# Refining a minibinder against a Dietzia tautomerase-like protein

The target is a 4-oxalocrotonate tautomerase-like domain-containing protein from unclassified Dietzia.

Target sequence: MPVAHVHLVAGTYPVERLEDLQAGITSLYCEVLSCPVDRVRVFVVEYPAGNVMSAGRPVTSHEDGAPYFTMRLLSGRPPEQARRLLEGVSNLLAEVLGYELATVRGELVEVDPAHWAIGGRVAADVRGAEIRARKDGGARR

Starting binder: SESEEEKERNKELFRKMLKEFREQLKKIAEAKSEEERRKLIEEFYRKLEEYRNQKNFWSFFRQ

Predicted structure:
């Protein structure tokens, strides 16, 4: 874990833009959390035009888009990391896909390690020592 | 705040960084052996360290 989902109305942007966005979110996670790249998952969920409504109006094009993202990570990290992640993904969406920053919405959800599965095991059981070290004031690289 | 010229330079640096990370992550995904993959992951973190040391790099990710 960490995991990100980005919710977009399907657009006409080059496929490389979506890859750039996903690489940016992956790199941001690795930098801010000092976590192994192998732990990061990023999803882009595209919706047909008309399957998103914003401000009471159907979103029919990229320019009218109302991009939304969610980020999930295990609890026990300094609050500054959440701030950096929320700001960073918002800026990535604006710069990479051309959205106005003010239209971007997102949330970060901290997950209790007892409620997260890793390879069929509970995160509290396989990463407990690592999580405790983060609470004691040090993210490691 | 920063000049318009400086803001545009920082965006260009950001775009360059993003392309480099995209290419590096693709190499990692396409690695043919565990040894090659490990070396490419080490290079990825070296690139992160390089960019972390540039004063203006991470300011783009802050509002």
């Amino acid at each position: 874990m960490p995991v990100a989902h980005v919710h977009l109305v399907a657009g006409t942007y080059p496929v490389e833009r979506l890859e750039d966005l996903q690489a940016g979110i992956t790199s941001l996670y690795c930098e801010v959390l000092s976590c192994p790249v192998d732990r990061v998952r990023v999803f882009v969920v595209e919706y047909p035009a008309g399957n998103v409504m914003s401000a009471g109006r159907p979103v029919t094009s990229h320019e009218d888009g109302a991009p939304y993202f969610t980020m999930r990570l295990l609890s026990g990290r300094p609050p500054e990391q959440a701030r950096r992640l929320l700001e960073g993904v918002s800026n990535l969406l604006a710069e990479v896909l051309g959205y106005e920053l003010a239209t971007v919405r997102g949330e970060l959800v901290e997950v209790d390690p007892a409620h997260w599965a890793i390879g069929g095991r509970v995160a509290a059981d396989v990463r407990g020592a690592e999580i405790r070290a983060r609470k004691d004031g040090g993210a490691r690289r | 705040s920063e000049s318009e010229e400086e803001k545009e330079r920082n965006k260009e640096l950001f775009r360059k960084m993003l392309k480099e990370f995209r290419e590096q992550l693709k190499k990692i995904a396409e690695a043919k052996s565990e040894e090659e993959r490990r070396k490419l992951i080490e290079e990825f973190y070296r690139k992160l360290e390089e960019y972390r040391n540039q004063k203006n790099f991470w300011s783009f990710f802050r509002q």

All structures and binding outcomes described here are computed predictions, not laboratory measurements.

## Round 1: L48F

With L48F on the binder, predicted affinity falls far below that of the starting design, which remains the working design. L48, on the binder's second helix, only grazes target S27, C30 and E31. With phenylalanine there, the binder cannot be placed reliably on the target. The likely reading is that a lightly touching position can still lack room for a rigid ring.

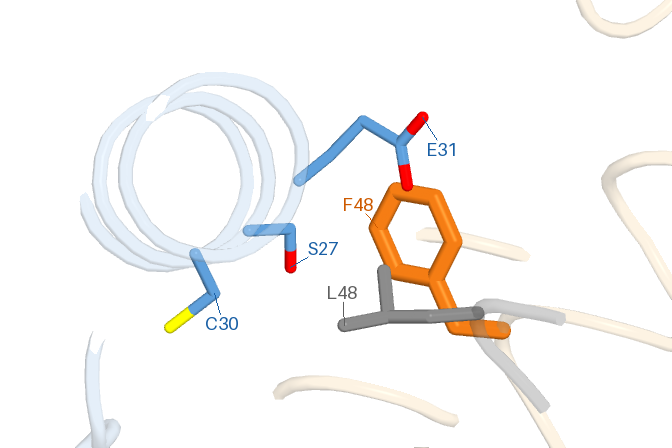
L48F beside target S27, C30 and E31, with the old side chain gray, the new one orange and target residues blue. Throughout, dashed lines are the polar contacts of just the one model drawn; the text goes by what most predictions agree on, which may be fewer bonds.

## Round 2: L18I

As long as L18I is included, the binder is predicted to outbind the working design, so the mutation is kept. L18, on the first helix, rests against target D20 and L92. Isoleucine holds both and adds target G24. Glycine leaves a hollow on a helix surface, which a side chain branched nearer its backbone may fill better. Binder R22 also gains contact with target A23.

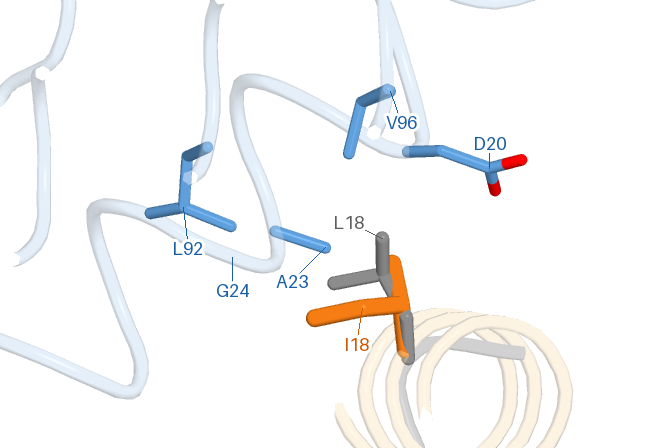
L18I among target D20, A23, G24, L92 and V96.

## Round 3: R22K

The modelled interaction between the target and the R22K variant is essentially unaffected, and R22 stays. At this first-helix position, both residues lie against target E19, D20 and A23 and form a salt bridge with D20. A long, positively charged side chain of either kind seems sufficient.

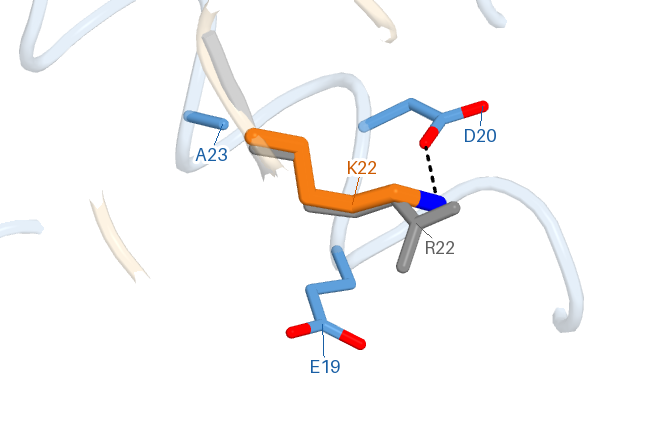
R22K beside target E19, D20 and A23.

## Round 4: Q63Y

If the binder is given Q63Y, it is expected to bind the target better, and the mutation is carried forward. The C-terminal glutamine brushes target N91, while the tyrosine finds no lasting partner. Elsewhere, binder W58 gains target S27, and binder F61 loses target L28 and G88. These contacts do not clearly explain the gain.

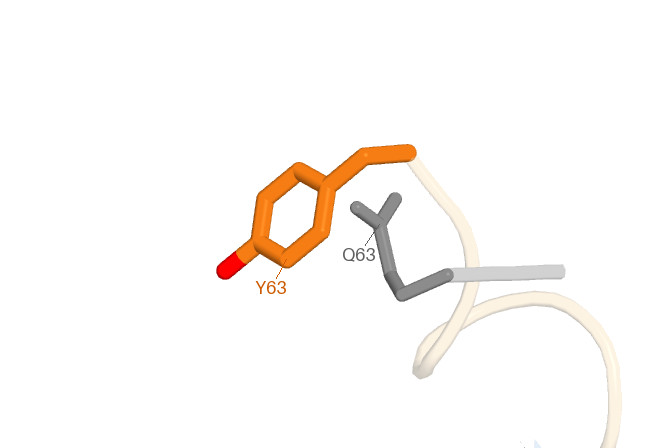
Q63Y, with the old binder laid onto the new pose and no target residue near enough to draw.

## Round 5: K11R/F21A

In the presence of K11R/F21A, predicted binding is greatly diminished, and the pair is dropped. Both positions lie on the first helix. R11 keeps the lysine's salt bridge to target E95, but A21 scarcely reaches target S27, which the phenylalanine covered. Binder F44 and W58 lose that serine too. Removing the ring plausibly hollows out an aromatic cluster, although the two mutations are not separated here.

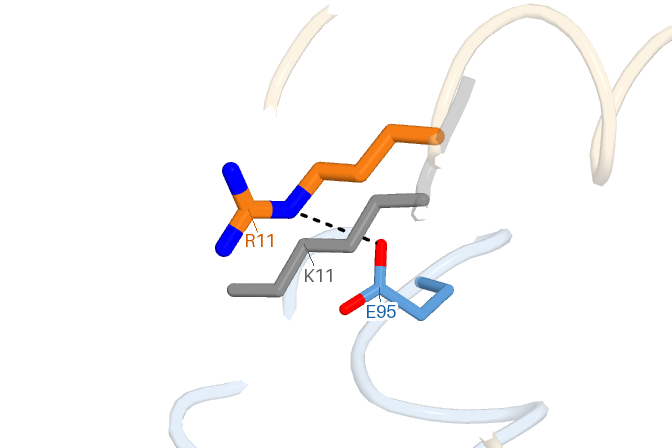
K11R beside target E95.

## Round 6: I18L/R22V

The model says I18L/R22V weakens the interface, so the working design stands. Leucine at binder position 18 keeps target D20 but loses G24 and L92. Valine still touches target E19, D20 and A23, yet has no charge for the salt bridge. Round 2 already favors isoleucine over leucine, and the lost charge pair may add to the cost.

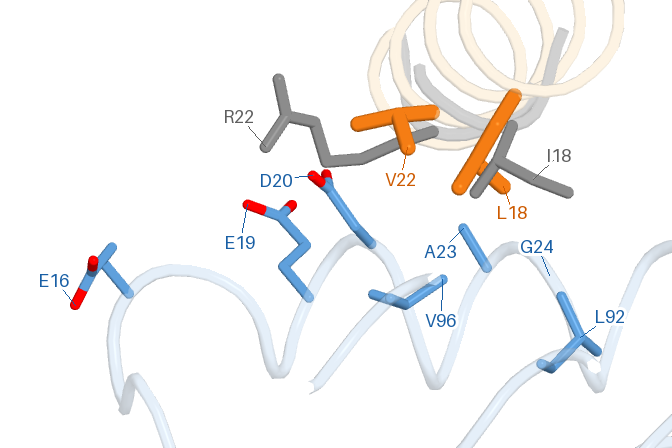
I18L/R22V near target E19, D20, A23, G24 and L92.

## Round 7: F44Y/S59E

With F44Y/S59E on the binder, predicted affinity rises, and both mutations enter the working design. On the second helix, Y44 preserves the ring's contacts with target S27, C30 and V37 and adds a hydrogen bond to S27. In the binder's C-terminal loop, S59 has no stable partner, whereas E59 forms a salt bridge with target R84. Either new polar contact could account for the gain.

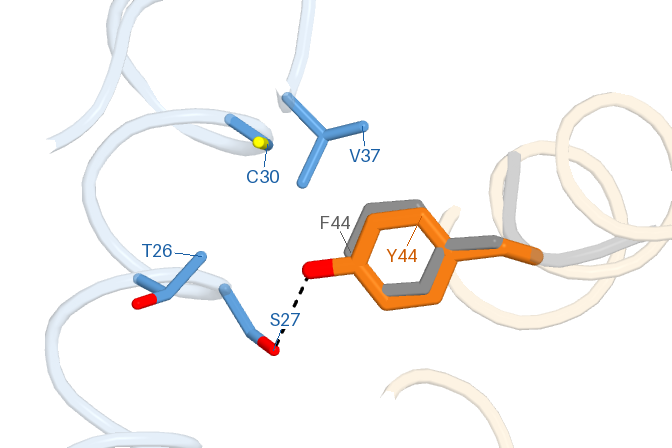
F44Y among target T26, S27, C30 and V37.

## Round 8: K11R/F57P

As long as it includes K11R/F57P, the binder is expected to outbind the working design, and both mutations are kept. R11 pairs with target E95 just as lysine does, and loop position 57 has no persistent target contact before or after. Proline may stiffen the loop, but the contacts leave the gain unexplained. Since K11R is acceptable here, F21A becomes the likelier cause of the loss in round 5.

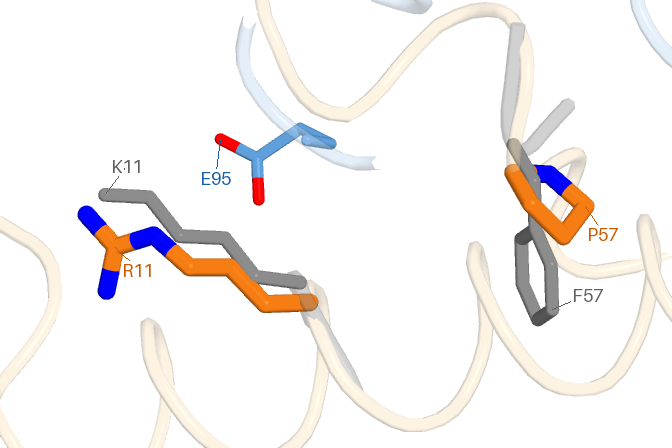
K11R/F57P, shown with target E95.

## Round 9: F21M/F61L

The computed interaction between the target and the F21M/F61L variant suffers, so neither mutation is kept. Methionine still meets target S27, as F21 does. In the loop, L61 stays against target N91 and E95 but lacks F61's backbone hydrogen bond to N91. That bond, or the flat surface of either ring, may be what is missed.

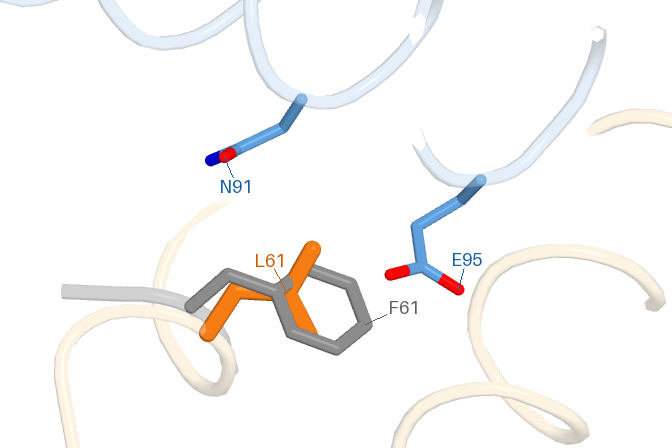
F61L beside target N91 and E95.

## Round 10: R15K/K19M

Given R15K/K19M, the binder is predicted to bind about as well as before, and the working design is unchanged. On the first helix, R15 forms a salt bridge with target E95 and a hydrogen bond to its backbone, while lysine hardly reaches it. Binder position 19 only skims target D20 either way. The lost bonds seem to cost little, perhaps because binder R11 also pairs with that glutamate.

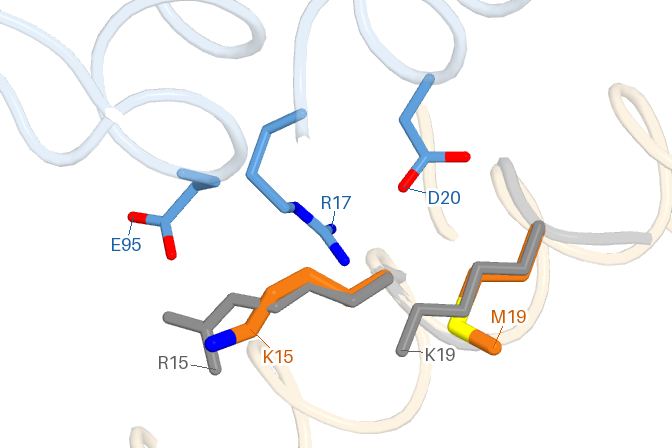
R15K/K19M with target R17, D20 and E95.

## Round 11: W58M/F61L

In the presence of W58M/F61L, modelled binding appears diminished, and the pair is discarded. The loop's W58 spreads across target S27, L28, E31 and L92, whereas methionine settles on none of them. L61 leaves target N91 and E95 for a faint touch on R84, and binder R15 loses its bonds to target E95. The smaller side chains probably anchor the loop poorly, though their separate shares are unknown.

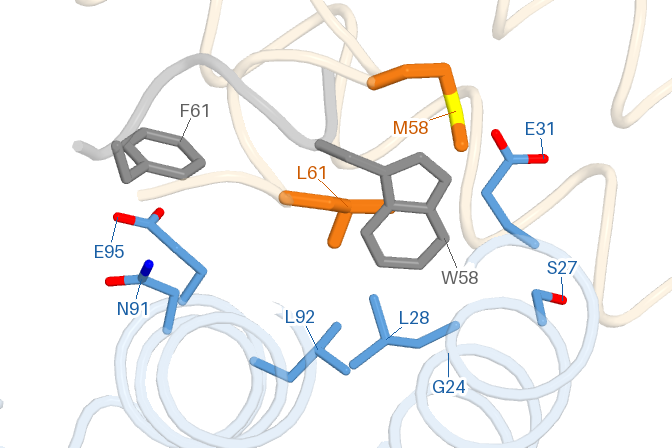
W58M/F61L with target S27, L28, E31, N91, L92 and E95.

## Round 12: Y63K

The model says Y63K leaves the interface about as strong, and Y63 stays. In the current working design, this tyrosine rests on target L101, while lysine makes no lasting contact. The gain in round 4 therefore seems not to require an aromatic ring at the binder's end.

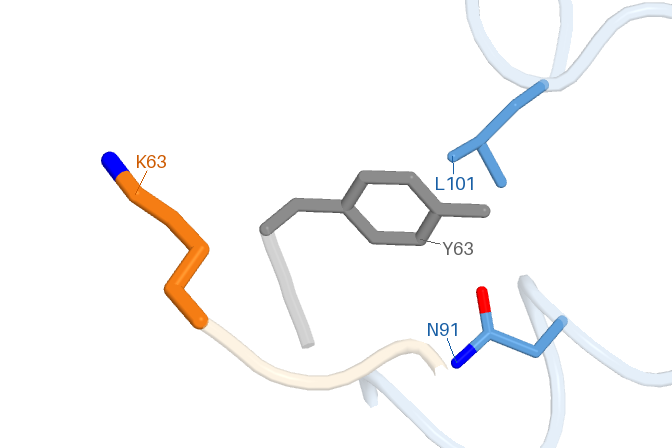
Y63K near target N91 and L101.

## Round 13: I18L/F61L

With I18L/F61L on the binder, predicted affinity drops below that of the working design, which is retained. L18 keeps target L92 but loses D20 and G24. L61 touches target N91 without the hydrogen bond and loses E95. New hydrogen bonds from binder R52 and N56 to target E31 evidently do not compensate. The result agrees with round 2, but does not isolate F61L.

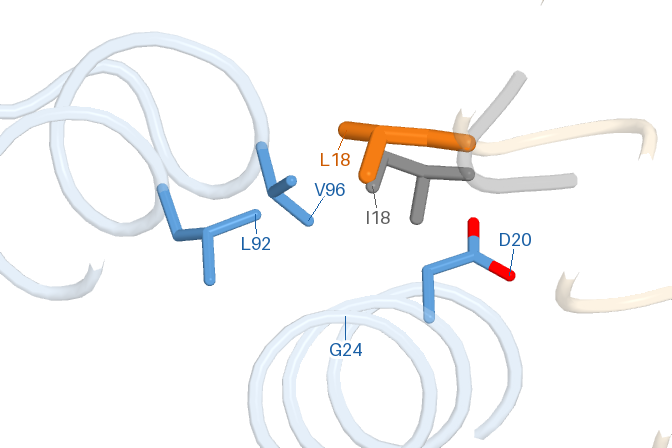
I18L among target D20, G24, L92 and V96.

## Round 14: Y44F/W58M

As long as Y44F/W58M is included, the binder is expected to underperform the working design, so both mutations are set aside. F44 still lies against target S27 and V37, and also meets C30, but has no hydroxyl to bond with the serine. M58 again gives up the tryptophan's broad footprint, and binder F61 slips off target N91 and E95. Either mutation could contribute.

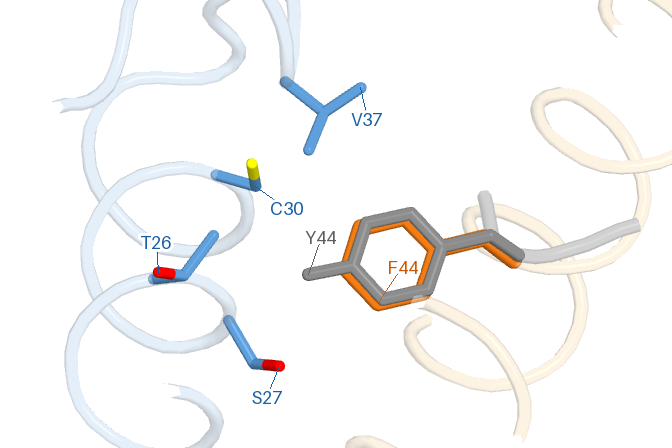
Y44F among target T26, S27, C30 and V37.

## Round 15: E59K

The predicted interaction between the target and the E59K variant is little changed, and E59 stays. By now the glutamate only grazes target R84, and lysine has no regular partner. Because even charge reversal is tolerated, the salt bridge seen in round 7 looks dispensable, which points indirectly to Y44 as the more useful half of that pair.

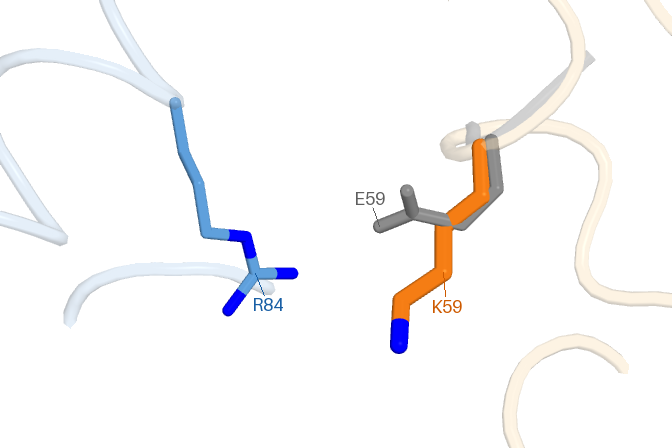
E59K beside target R84.

## Round 16: L48Y

If the binder is given L48Y, it is predicted to bind far worse, so L48 remains. The leucine lightly touches target S27, C30, E31 and R140, while the tyrosine variant yields no trustworthy bound arrangement. Tyrosine and phenylalanine fare alike here, suggesting that ring bulk is the problem, with or without a hydroxyl.

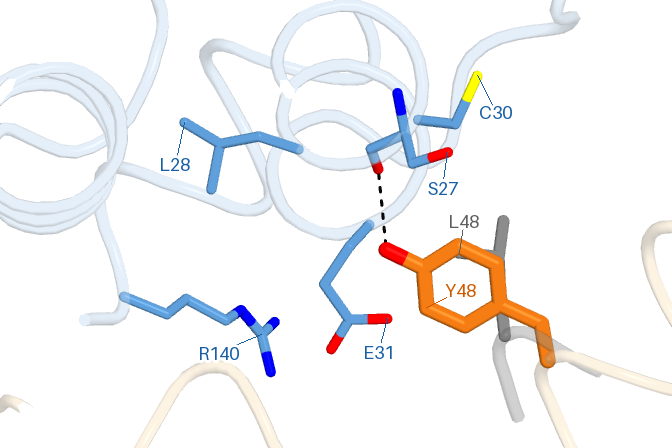
L48Y with target S27, L28, C30, E31 and R140.

## Round 17: E59F/F61I

In the presence of E59F/F61I, computed binding appears diminished, and the pair is not adopted. F59 lies more fully against target R84 than the glutamate does. I61 keeps touching target N91 but loses the hydrogen bond to it and the contact with target E95. Given the tolerance in round 15, F61I is the likelier cause, though phenylalanine at position 59 is not tested alone.

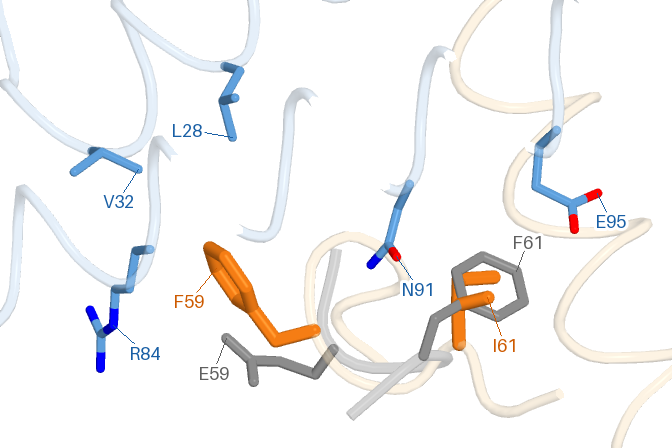
E59F/F61I with target L28, V32, R84, N91 and E95.

## Round 18: W58T/F61N

The model says W58T/F61N greatly weakens the interface, and the working design stands. T58 holds none of the tryptophan's contacts, and N61 moves from target N91 and E95 to R84. The binder shifts on the target, and its R15 loses the salt bridge to target E95. Replacing both rings with small polar groups probably removes the loop's hydrophobic anchor.

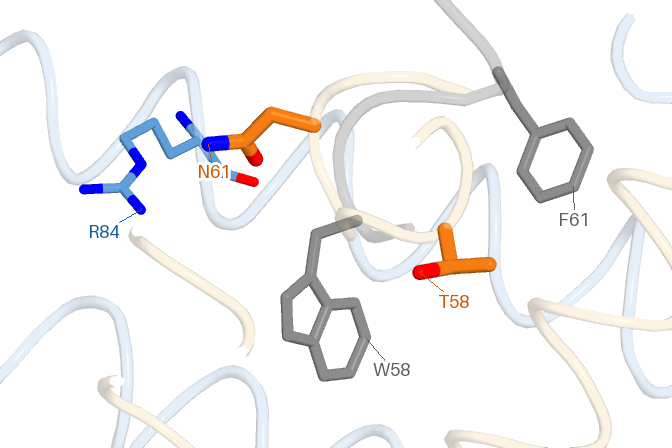
W58T/F61N near target R84, with the old binder laid onto the new pose.

## The final design

The best design carries K11R/L18I/F44Y/F57P/S59E/Q63Y and is predicted to bind far better than the starting binder, with a confidently modelled interface.

Final sequence: SESEEEKERNRELFRKMIKEFREQLKKIAEAKSEEERRKLIEEYYRKLEEYRNQKNPWEFFRY

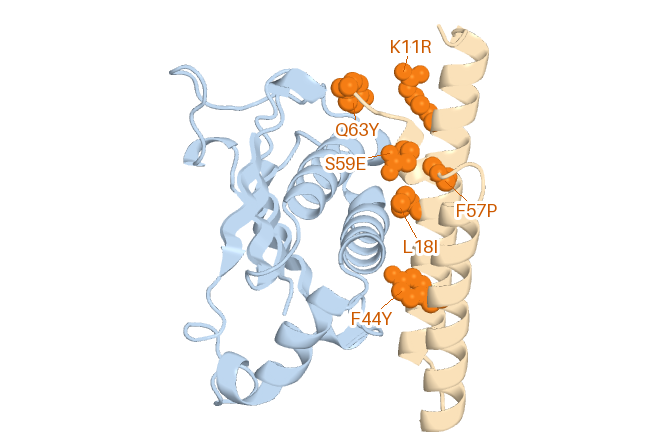
The whole final complex, with the target pale blue, the binder pale orange and side chains that differ from the start as orange spheres.

## What this target wants from a binder

The predictions favor close hydrophobic packing along the target helix that runs through D20, G24, S27 and E31. On the binder, this means isoleucine rather than leucine at position 18, with F21, Y44 and W58 gathered around target S27 and the tyrosine supplying a hydrogen bond. Binder F61 extends the interface to target N91 and E95. Every variant replacing F21, W58 or F61 is predicted to bind worse, although each carries a second mutation. Binder F14, L25, I41 and Y45 add contacts but are never varied.

Around this core, the modelled interface sets positive side chains against acidic ones: binder R11 and R15 against target E95, and arginine or lysine at binder position 22 against target D20. Binder R37 and R52 make untested salt bridges to target D38 and E31, respectively. Binder positions 15, 19, 59 and 63 tolerate some change.

The predictions argue most strongly against an aromatic ring at binder position 48, where leucine is preferred, and against small polar residues at both 58 and 61. Alanine at position 21 is probably also best avoided.